Interviewer: The target is a PhnH subunit of the alpha-D-ribose 1-methylphosphonate 5-triphosphate synthase from Maritalea, possibly a single domain of it. Target sequence: MAAPQRNHEEAFANAAFDAMLSATARPGQIETLPDSDFGPVVAALIDRECTFFASDEVLIQQLSETGARFTSIGEADFVFCRASELSALLPKVKIGSDLYPDDGATLIVSARLAKGDKLRLSGPGIKRHKDVAIAGIERAVWDHRARQIRYPTGFDMLIVDGAQLMALPRSTKVEVL
The starting binder is an antibody Fv, with heavy chain HC and light chain LC, each numbered sequentially along its own chain. Starting sequences: VH: EVQLVESGGGLVKPGGSLKLSCTASGFTFKKYNMSWVRQTPEKRLEWVAFIDYNGAIRYYPDTVKGRFTISRDNAENTLYLQMSSLKSEDTAIYYCARDEDFGFDYWGLGTTLTVSS VL: DIQMTQSPSSLSASLGGRVTITCKASQDVGILVAWYQHKPGKGPRLLIHYKKRLAPGIPSRFSGSGSGRDYSFSISNLEPEDVATYYCLQDYSHTSFGAGTKLELK

The two are predicted to dock like this:
């Protein structure tokens, strides 16, 4: 029966979207996706009205199968990447404007959580501060992020490690310890 | 017509300093990221500095980090490269390049730096 | 650092012919590869970026391709104006160039 299959896909996408909402509401908290890697994020966020950028051709093909449009990085709503690419990508992602600050990109980044460089987070959704660890992102990236974001303009980051998800919204201050 | 014009090259002794300039015209300079790229006497191309459109992000390769500083003046449509502690291996033609969409889509004609005793 | 190993270092071909130049990346750089033409006394000219996308104003006789870490650039219907040195570039992590390929006509 075709209808039950559609409902299962919607439940999967809703579970992924709920995890992302929870992660965004509590920056730095690790949430669980209903499956590993980028699939749940794609199911929740990406449809034929979206634009995206990625450097990996297999991923570009997979994202294009949703009907979403591959674009230049400066025009993409969603940027999918590995942590090692962030230095090259950050200066090129869109950050919105004074008139349309919400036009800033969402970066979906594959990295390792609970390992690597220690970071101190503060801002909305965090009492005083929260210390986290992320491996694979160059330390200079965090300084550049801080200089590039001019709240409410900027970009948001979702970090994926297997089925683990952490959000770093543009409103979150990130300090390298 | 997009134009990038480098200037300020010359002959410098090792350990010396020099500042290169690049004047941009024919496009809205403050909207674009910029880079400096050099061509060595061996005809190799080497990227040496990157700056984003508002000067917030600056990158350098290890070979020049700490010695070179890229900067920009968006009101004057000018890109700069301040070089210090110059070495003989810095001898090159230095190009100003517009860094657009993962490609250097416009380049100047270059200005020559020679570092020699 | 990502190394781009470009070959051959030089090549000679006839007018109207086809040549292919290759670059091998020391690690996966995805589509973030570009190709440049450089003639003495001029600045380099962007031919291809995003691995296979032609830059504005570049004729379709230029093309780019690649699989895995191996990237190729081809010129068909060679013309006298194609005499130049050609470079690949990766822009995945800290931009770096291949060593260049000097193209001459027979």
């Amino acid at each position: 029966m075709a209808a039950p299959q559609r409902n299962h896909e919607e439940a999967f996408a809703n579970a992924a979207f709920d995890a992302m909402l929870s992660a965004t509401a509590r920056p730095g908290q690790i949430e669980t996706l209903p499956d590993s890697d980028f699939g749940p994020v794609v199911a929740a966020l990406i449809d034929r009205e979206c634009t995206f950028f990625a450097s990996d051709e297999v991923l570009i093909q997979q994202l294009s199968e949703t009907g979403a449009r591959f674009t230049s990085i400066g025009e993409a709503d969603f940027v999918f990447c590995r942590a090692s690419e962030l230095s090259a990508l950050l200066p090129k992602v869109k950050i919105g404007s004074d008139l349309y600050p919400d036009d800033g990109a969402t970066l979906i980044v594959s990295a390792r959580l609970a390992k690597g460089d220690k970071l101190r987070l503060s801002g909305p959704g965090i009492k005083r501060h929260k210390d986290v660890a992320i491996a694979g992102i160059e330390r200079a990236v965090w300084d550049h992020r801080a200089r590039q974001i001019r709240y409410p303009t900027g970009f948001d980051m979702l970090i994926v490690d297997g089925a683990q998800l952490m959000a770093l919204p543009r409103s979150t201050k990130v300090e390298v310890l | 017509e997009v134009q990038l014009v480098e200037s300020g090259g010359g002959l410098v002794k090792p350990g010396g300093s020099l500042k290169l300039s690049c004047t941009a015209s024919g496009f809205t300079f403050k909207k674009y990221n910029m880079s400096w790229v050099r061509q060595t006497p061996e005809k190799r191309l080497e990227w040496v500095a990157f700056i984003d459109y508002n000067g917030a992000i600056r990158y350098y390769p290890d070979t020049v980090k700490g010695r070179f500083t890229i900067s920009r003046d968006n009101a004057e449509n000018t890109l700069y490269l301040q070089m210090s502690s110059l070495k003989s291996e810095d001898t090159a033609i230095y190009y100003c390049a517009r860094d657009e969409d993962f490609g250097f889509d416009y380049w100047g004609l270059g200005t020559t730096l020679t570092v020699s005793s | 650092d990502i190394q781009m190993t470009q070959s051959p270092s030089s090549l000679s071909a006839s007018l109207g012919g086809r040549v292919t130049i290759t670059c091998k990346a020391s690690q996966d750089v995805g589509i973030l590869v570009a190709w440049y033409q450089h003639k003495p006394g001029k600045g380099p000219r962007l031919l291809i970026h995003y691995k296979k996308r032609l830059a504005p104003g570049i004729p379709s006789r230029f093309s780019g391709s690649g699989s895995g870490r191996d990237y190729s650039f081809s010129i068909s219907n060679l013309e006298p104006e194609d005499v130049a040195t050609y470079y690949c570039l990766q822009d995945y992590s800290h931009t770096s160039f291949g060593a260049g390929t000097k193209l001459e006509l027979k």
Where does it sit, and how solid is the evidence?

Designer: Every structure and every outcome here is computed; nothing is measured in a laboratory. In the model, HC covers a ridge on the target around Pro91 and Lys92. HC Phe50 and Ile57 pack there, HC Asn33 hydrogen-bonds to the Pro91 backbone, and HC Asp99 forms a salt bridge with target Lys92. HC Phe102 fills a greasy pocket between the chains, lined by target Phe53, Ile73 and Leu89. LC covers the neighbouring patch: Ile31 sits among target Ser55, Glu57, Ile60 and Phe70, Lys51 pairs with target Glu57, and Tyr92 hydrogen-bonds to target Arg82 and Ser84.

Interviewer: Take HC Arg58Leu + HC Asp101Glu. How does this design fare against the current lead, the starting binder?

Designer: HC Arg58 only grazes target His144, while HC Asp101 packs on target Ser72. The prediction is that the design fares about equally, so the lead stays as it is. Leu58 still grazes His144, and Glu101 touches Ser72 more lightly. Elsewhere, LC Asp91 gains a salt bridge with target Lys92. Perhaps the small gain and the small loss offset each other.

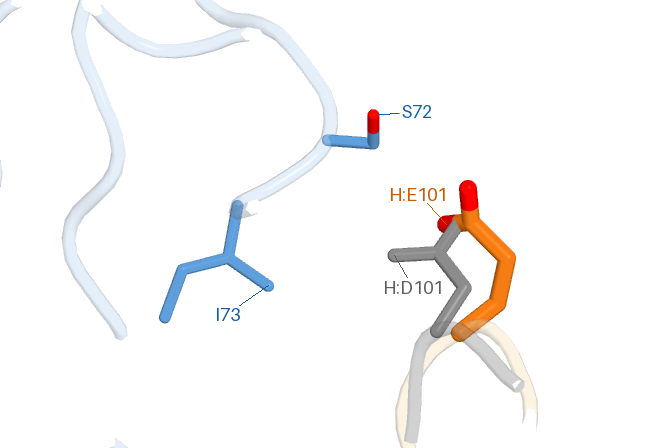
HC Asp101Glu beside target Ser72 and Ile73, with the old side chain in gray, the new one in orange and the target in blue. Only one of the repeated predictions is pictured each time, with dashes for its possible hydrogen bonds; a bond that most other predictions lack is treated as absent in the text.

Interviewer: Would HC Ala56Gly + HC Phe102Leu + LC Tyr50Leu + LC Lys51Arg compromise the hold on the target?

Designer: HC Ala56 packs on target Arg147, and HC Phe102 fills the pocket. LC Tyr50 packs on target Phe53 and Ser72 and hydrogen-bonds to the Ile73 backbone; LC Lys51 holds Glu57. Yes, the hold is predicted to be badly compromised, and the lead is unchanged. The model finds no trustworthy placement for the new side chains. One plausible factor is that two aromatic rings are lost from the same pocket, though the four substitutions can't be separated.

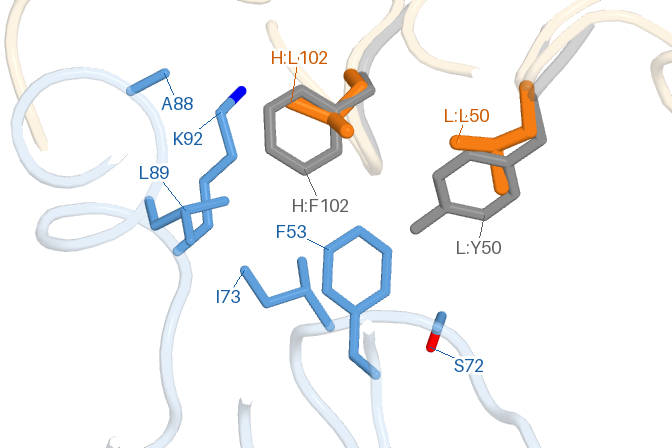
HC Phe102Leu and LC Tyr50Leu, laid onto the earlier pose, near target Phe53, Ser72, Ile73, Ala88, Leu89 and Lys92.

Interviewer: True or false: HC Asn33His + HC Phe102Met + LC Lys51Ala + LC Ser93Ala costs the binder some of its binding.

Designer: Asn33 holds the Pro91 backbone, Phe102 fills the pocket, Lys51 pairs with Glu57, and LC Ser93 grazes target Ser84. True, by prediction, and the loss is large; none of these changes is kept. The new contacts can't be read with confidence. Alanine has no charge to offer Glu57, which may contribute, but the blame can't be assigned within the group.

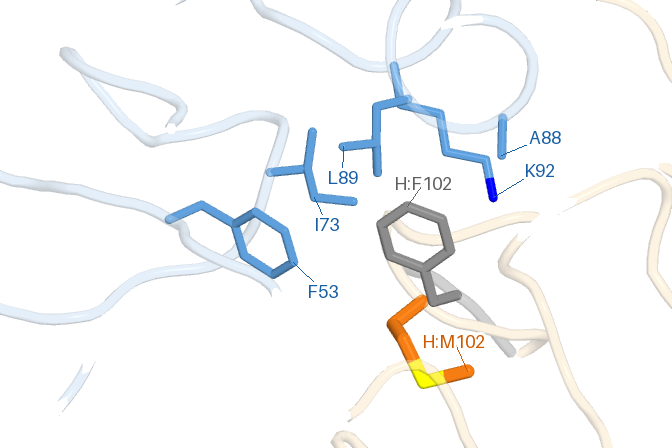
HC Phe102Met near target Phe53, Ile73, Ala88, Leu89 and Lys92.

Interviewer: Is HC Ile57Asn + HC Asp101Tyr + LC Gly30Thr + LC Tyr50Trp likely to hurt the interaction?

Designer: HC Ile57 packs across target Leu90, Pro91, His144 and Gln148. HC Asp101 sits on Ser72, LC Gly30 brushes Ser55, and LC Tyr50 lies against Phe53. Yes, the model expects it to hurt severely, so the lead holds. The new arrangement is too uncertain to describe. Asn57 puts a polar side chain where a greasy one was packing, which probably doesn't help.

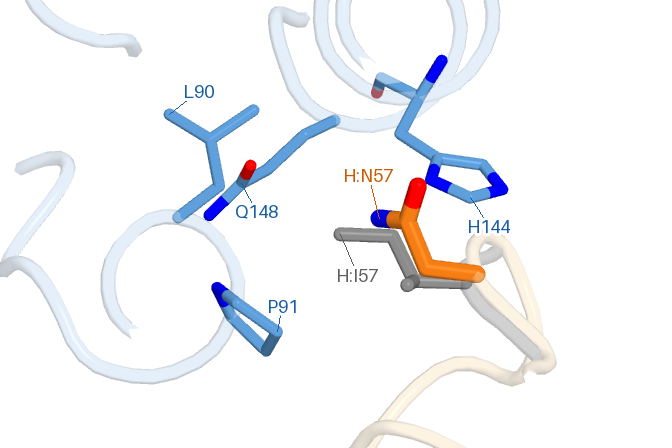
HC Ile57Asn, laid onto the earlier pose, near target Leu90, Pro91, His144 and Gln148.

Interviewer: Is HC Tyr59Trp + LC Lys51Arg + LC Asp91Asn + LC Tyr92Arg an upgrade for binding?

Designer: HC Tyr59 packs on target Ser87 and His144 and hydrogen-bonds to both, reaching the backbone of Ser87. LC Lys51 pairs with Glu57, LC Asp91 skims Ala88 and Lys92, and LC Tyr92 hydrogen-bonds to Arg82 and Ser84 while packing on Glu85. No, it's predicted to be a steep downgrade, and it is dropped. The model can't settle where the replacements go. Arg92 places a positive charge near target Arg82, a possible source of repulsion.

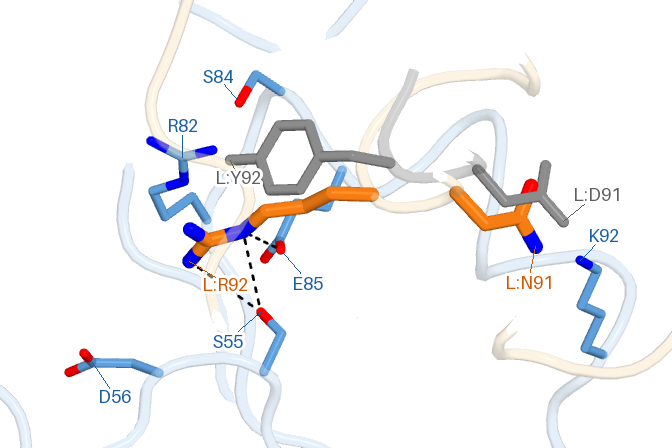
LC Tyr92Arg and LC Asp91Asn near target Ser55, Asp56, Arg82, Ser84, Glu85 and Lys92.

Interviewer: Next, HC Asn33Asp + HC Asp101Tyr. How does it compare with the current lead?

Designer: Asn33 hydrogen-bonds to the Pro91 backbone and Asp101 packs on Ser72. The design is predicted to fare far worse, leaving the lead in place. No reliable contacts emerge for either new residue. Tyr101 is much larger than the aspartate it replaces and may not fit, but the contacts don't show which substitution does the damage.

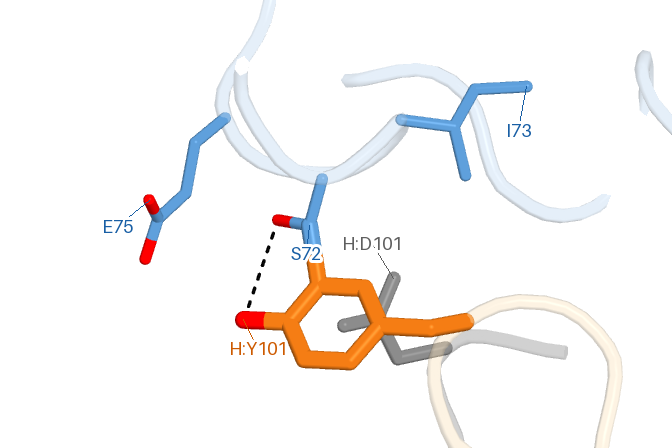
HC Asp101Tyr near target Ser72, Ile73 and Glu75.

Interviewer: Would HC Tyr53Val + LC Ile31Glu likely weaken the binder's hold?

Designer: HC Tyr53 merely skims target Ile95. LC Ile31 does much more: it packs on Ser55, Glu57, Ile60 and Phe70, and its backbone bonds with that of Ser55. Yes, the hold is expected to weaken greatly, and the lead doesn't change. The model offers no dependable pose for the new pair. Glu31 brings a negative charge into a largely greasy spot beside target Glu57, a likely mismatch.

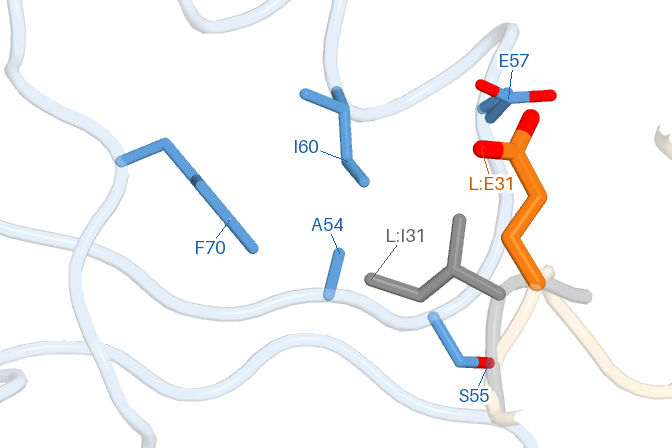
LC Ile31Glu, laid onto the earlier pose, near target Ala54, Ser55, Glu57, Ile60 and Phe70.

Interviewer: True or false: HC Asn33His + LC Lys51Ala + LC Arg53Ile + LC His94Leu loses binding.

Designer: Asn33 and Lys51 have the roles already described; LC Arg53 grazes target Phe70 and LC His94 grazes Glu138. True, with a large predicted loss, so the lead carries on unaltered. This time the contacts are readable. His33 keeps the hydrogen bond to the Pro91 backbone and also packs on Lys92, and LC Asp91 gains a salt bridge with Lys92. The three new LC side chains, however, hold nothing steadily. The lost salt bridge to Glu57 is a reasonable suspect.

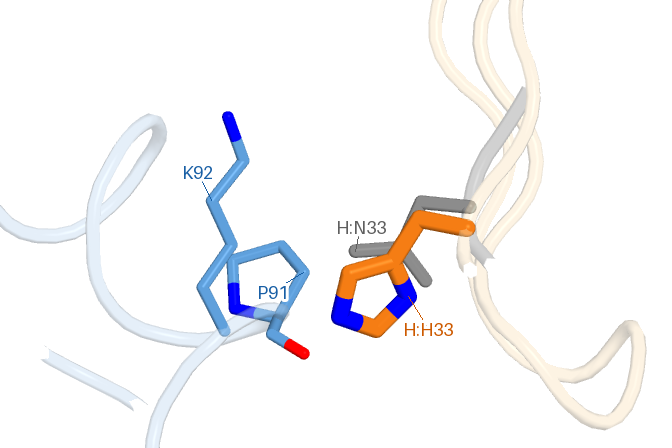
HC Asn33His near target Pro91 and Lys92.

Interviewer: Could HC Asn33Ser + HC Ala56Ser + HC Ile57Val + LC Asp28Glu hurt the interaction?

Designer: Asn33 bonds to the Pro91 backbone, Ala56 packs on Arg147, and Ile57 spans Leu90 to Gln148. LC Asp28 sits uncomfortably near target Asp56, like charge facing like. Yes, the computed effect is strongly harmful, and nothing is carried forward. Ser33 only skims Pro91, Val57 no longer reaches Leu90, and Glu28 makes no steady contact. Ser56 does gain a hydrogen bond to the Arg147 backbone, and LC Asp91 a salt bridge with Lys92. Smaller side chains at 33 and 57 probably cover the ridge less well.

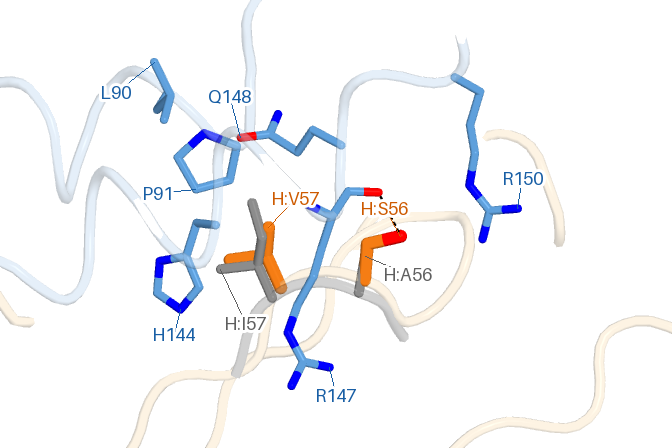
HC Ile57Val and HC Ala56Ser near target Leu90, Pro91, His144, Arg147, Gln148 and Arg150.

Interviewer: Is HC Phe102Leu + LC Gly30Leu + LC Lys52Asp + LC Tyr92Leu an upgrade?

Designer: Phe102 fills the pocket and Tyr92 bonds to Arg82 and Ser84. LC Gly30 and Lys52 have only slight contact, with Ser55 and Glu57 respectively. No, the prediction is a major downgrade, and the lead remains. The new contacts are unresolved. Leu92 can't replace the hydrogen bonds of the tyrosine side chain, which may be part of the problem.

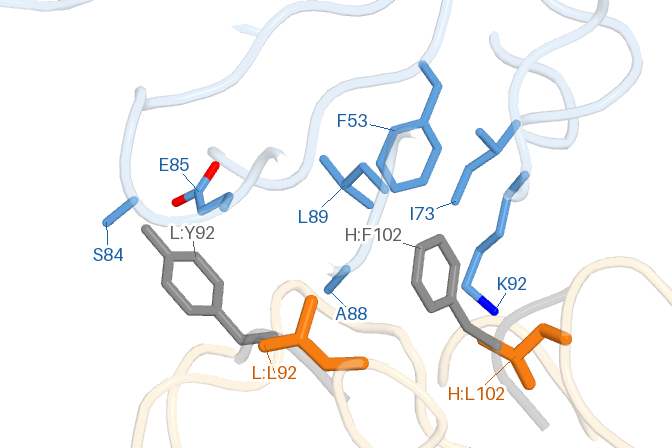
LC Tyr92Leu and HC Phe102Leu near target Phe53, Ile73, Ser84, Glu85, Ala88, Leu89 and Lys92.

Interviewer: How does HC Lys31Asp + HC Asn33His + HC Ala56Asn + LC Thr95Asp fare against the lead?

Designer: HC Lys31 and LC Thr95 have no steady contact with the target. Asn33 bonds to the Pro91 backbone and Ala56 packs on Arg147. The design is predicted to fare better, and all four substitutions enter the new lead. His33 keeps its bond to Pro91 and adds packing on Lys92, while the backbone of Asn56 hydrogen-bonds to Arg147. Asp31 and Asp95 still touch nothing steadily. The larger, aromatic His33 may help through its extra contact, but the gain belongs to the group.

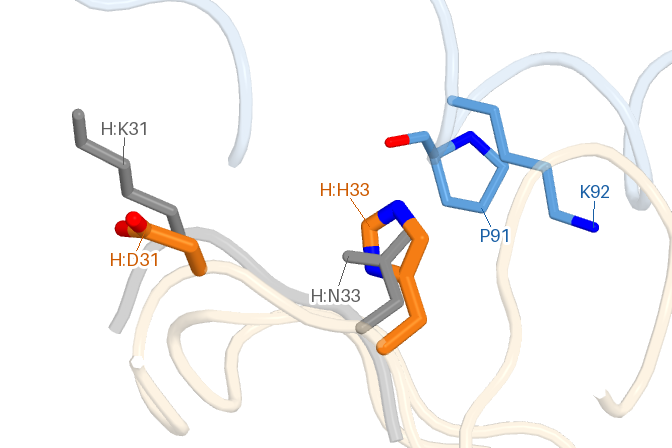
HC Asn33His and HC Lys31Asp near target Pro91 and Lys92.

Interviewer: Against that new lead, would LC Ile31Pro + LC Tyr50Ile compromise the hold?

Designer: Ile31 has its greasy packing and its backbone bond to Ser55; Tyr50 now packs on Phe53 alone. Yes, the model predicts a severe loss, and the lead keeps both original residues. It gives no clear picture of the new contacts. Proline can interfere with backbone hydrogen bonding, a possible cost at position 31, though Tyr50Ile may matter too.

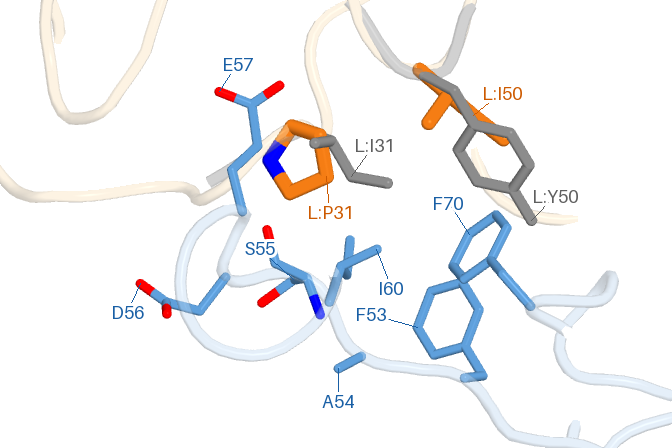
LC Ile31Pro and LC Tyr50Ile, laid onto the earlier pose, near target Phe53, Ala54, Ser55, Asp56, Glu57, Ile60 and Phe70.

Interviewer: True or false: HC Phe50Trp + LC Tyr50Val costs binding.

Designer: HC Phe50 packs on target Pro91 and LC Tyr50 on target Phe53. True, a plain loss is predicted, so the lead stands. Trp50 reaches both Pro91 and Lys92, HC Tyr59 adds packing on Pro91, and LC Lys52 gains a salt bridge with Glu57. Yet LC Val50 has no steady contact. Losing the aromatic ring beside Phe53 may outweigh those gains.

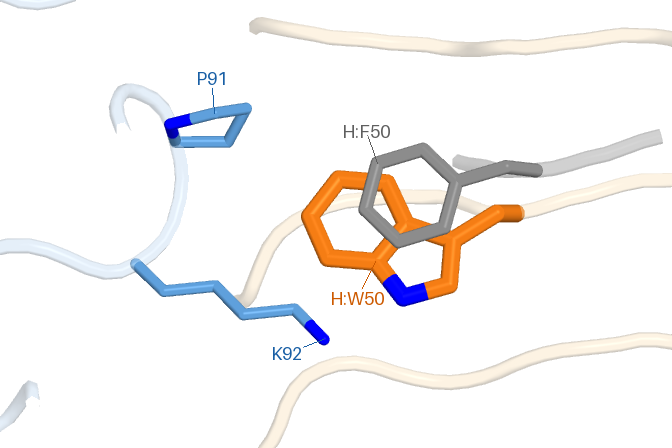
HC Phe50Trp near target Pro91 and Lys92.

Interviewer: Is HC Phe102Met + HC Gly103Ser likely to hurt the interaction?

Designer: Phe102 packs on Phe53, Ile73, Leu89 and Lys92; Gly103 touches nothing steadily. No, it's predicted to help, and both substitutions join the lead. Met102 keeps all four contacts, and Ser103 still has none. Elsewhere, HC Phe50 now also packs on Lys92 and HC Ile57 on Arg147. Methionine is greasy and flexible, so it may suit the pocket while letting its neighbours settle, but Ser103 can't be ruled out as a contributor.

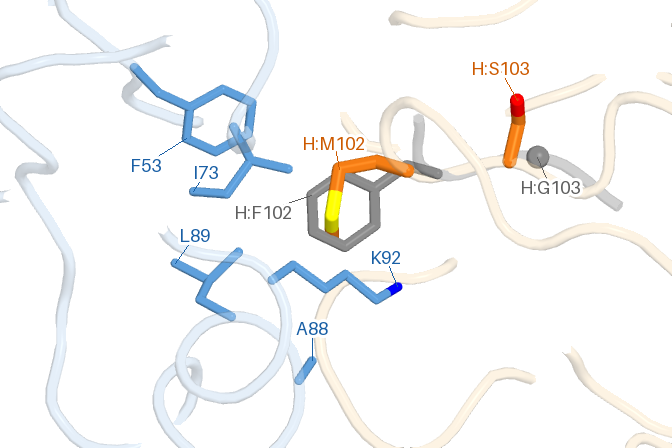
HC Phe102Met and HC Gly103Ser near target Phe53, Ile73, Ala88, Leu89 and Lys92.

Interviewer: Is HC Phe50Tyr + HC Tyr53His an upgrade over this lead?

Designer: Phe50 packs on Pro91 and Lys92, and Tyr53 skims Ile95. No, it's a predicted downgrade, plain rather than drastic, and it isn't adopted. Tyr50 keeps both contacts, while His53 loses the light touch on Ile95. That explains little of the drop.

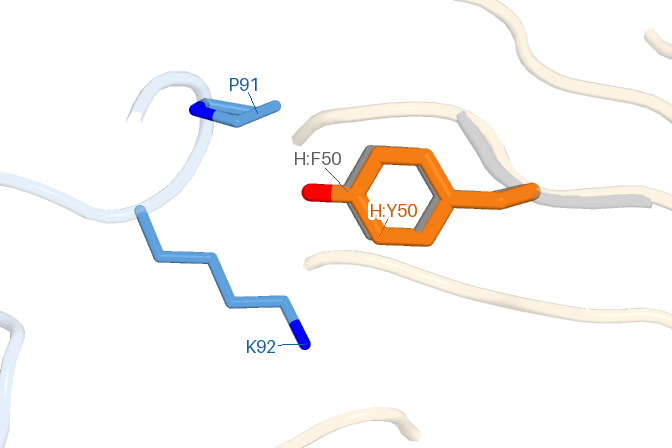
HC Phe50Tyr near target Pro91 and Lys92.

Interviewer: And HC Met102Phe + LC Arg53Tyr, compared with the current lead?

Designer: Met102 fills the pocket and LC Arg53 grazes Phe70. The design is predicted to fare far worse, so Met102 and Arg53 stay. Phe102 touches the same four target residues, but Tyr53 has no steady contact. Nearby, HC His33 and Phe50 both lose their packing on Lys92, although His33 regains a bond to the Pro91 backbone. Phenylalanine is more rigid than methionine and may disturb these neighbours, but Arg53Tyr clouds the reading.

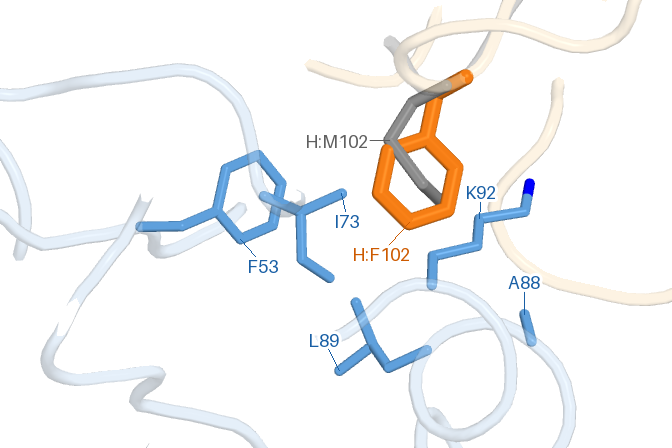
HC Met102Phe near target Phe53, Ile73, Ala88, Leu89 and Lys92.

Interviewer: Which design ends up best overall?

Designer: The lead carrying HC Lys31Asp, Asn33His, Ala56Asn, Phe102Met and Gly103Ser, plus LC Thr95Asp. It is predicted to bind far better than the starting binder, with a confidently modelled interface. Final sequences: VH: EVQLVESGGGLVKPGGSLKLSCTASGFTFKDYHMSWVRQTPEKRLEWVAFIDYNGNIRYYPDTVKGRFTISRDNAENTLYLQMSSLKSEDTAIYYCARDEDMSFDYWGLGTTLTVSS VL: DIQMTQSPSSLSASLGGRVTITCKASQDVGILVAWYQHKPGKGPRLLIHYKKRLAPGIPSRFSGSGSGRDYSFSISNLEPEDVATYYCLQDYSHDSFGAGTKLELK

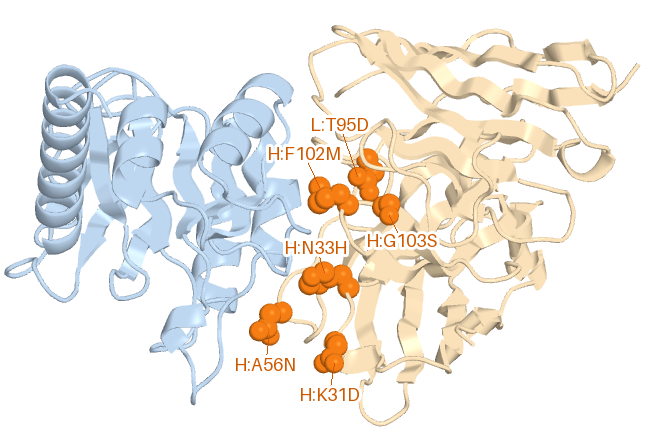
The whole final complex, with the target in pale blue, the binder in pale orange and the side chains that differ from the start as orange spheres.

Interviewer: So what does this target want from a binder?

Designer: On the Pro91–Lys92 ridge, the predictions favor histidine at HC 33, phenylalanine at HC 50 and isoleucine at HC 57. Histidine also appears in two losing groups, so it helps only in the right company. Tryptophan and tyrosine at 50 keep the contacts but sit in weaker designs. HC Asp99, never varied, supplies a negative charge for Lys92.

In the pocket, HC 102 wants a greasy side chain, with methionine favored in the final setting; leucine appears only in losing groups. Beside it, HC 101 seems to tolerate either acid, while both designs with tyrosine there do badly.

On the LC side, the predictions favor keeping Ile31 for its greasy packing, Tyr50 for its ring against Phe53, Lys51 for its charge opposite Glu57, and Tyr92 for its hydrogen bonds to Arg82 and Ser84. Every design that changes one of them is predicted to do worse, though always alongside other substitutions, so each position's own share remains uncertain. What to avoid, on this evidence, is negative charge near Glu57, polar groups in the greasy patches, and trimming the side chains that cover the ridge.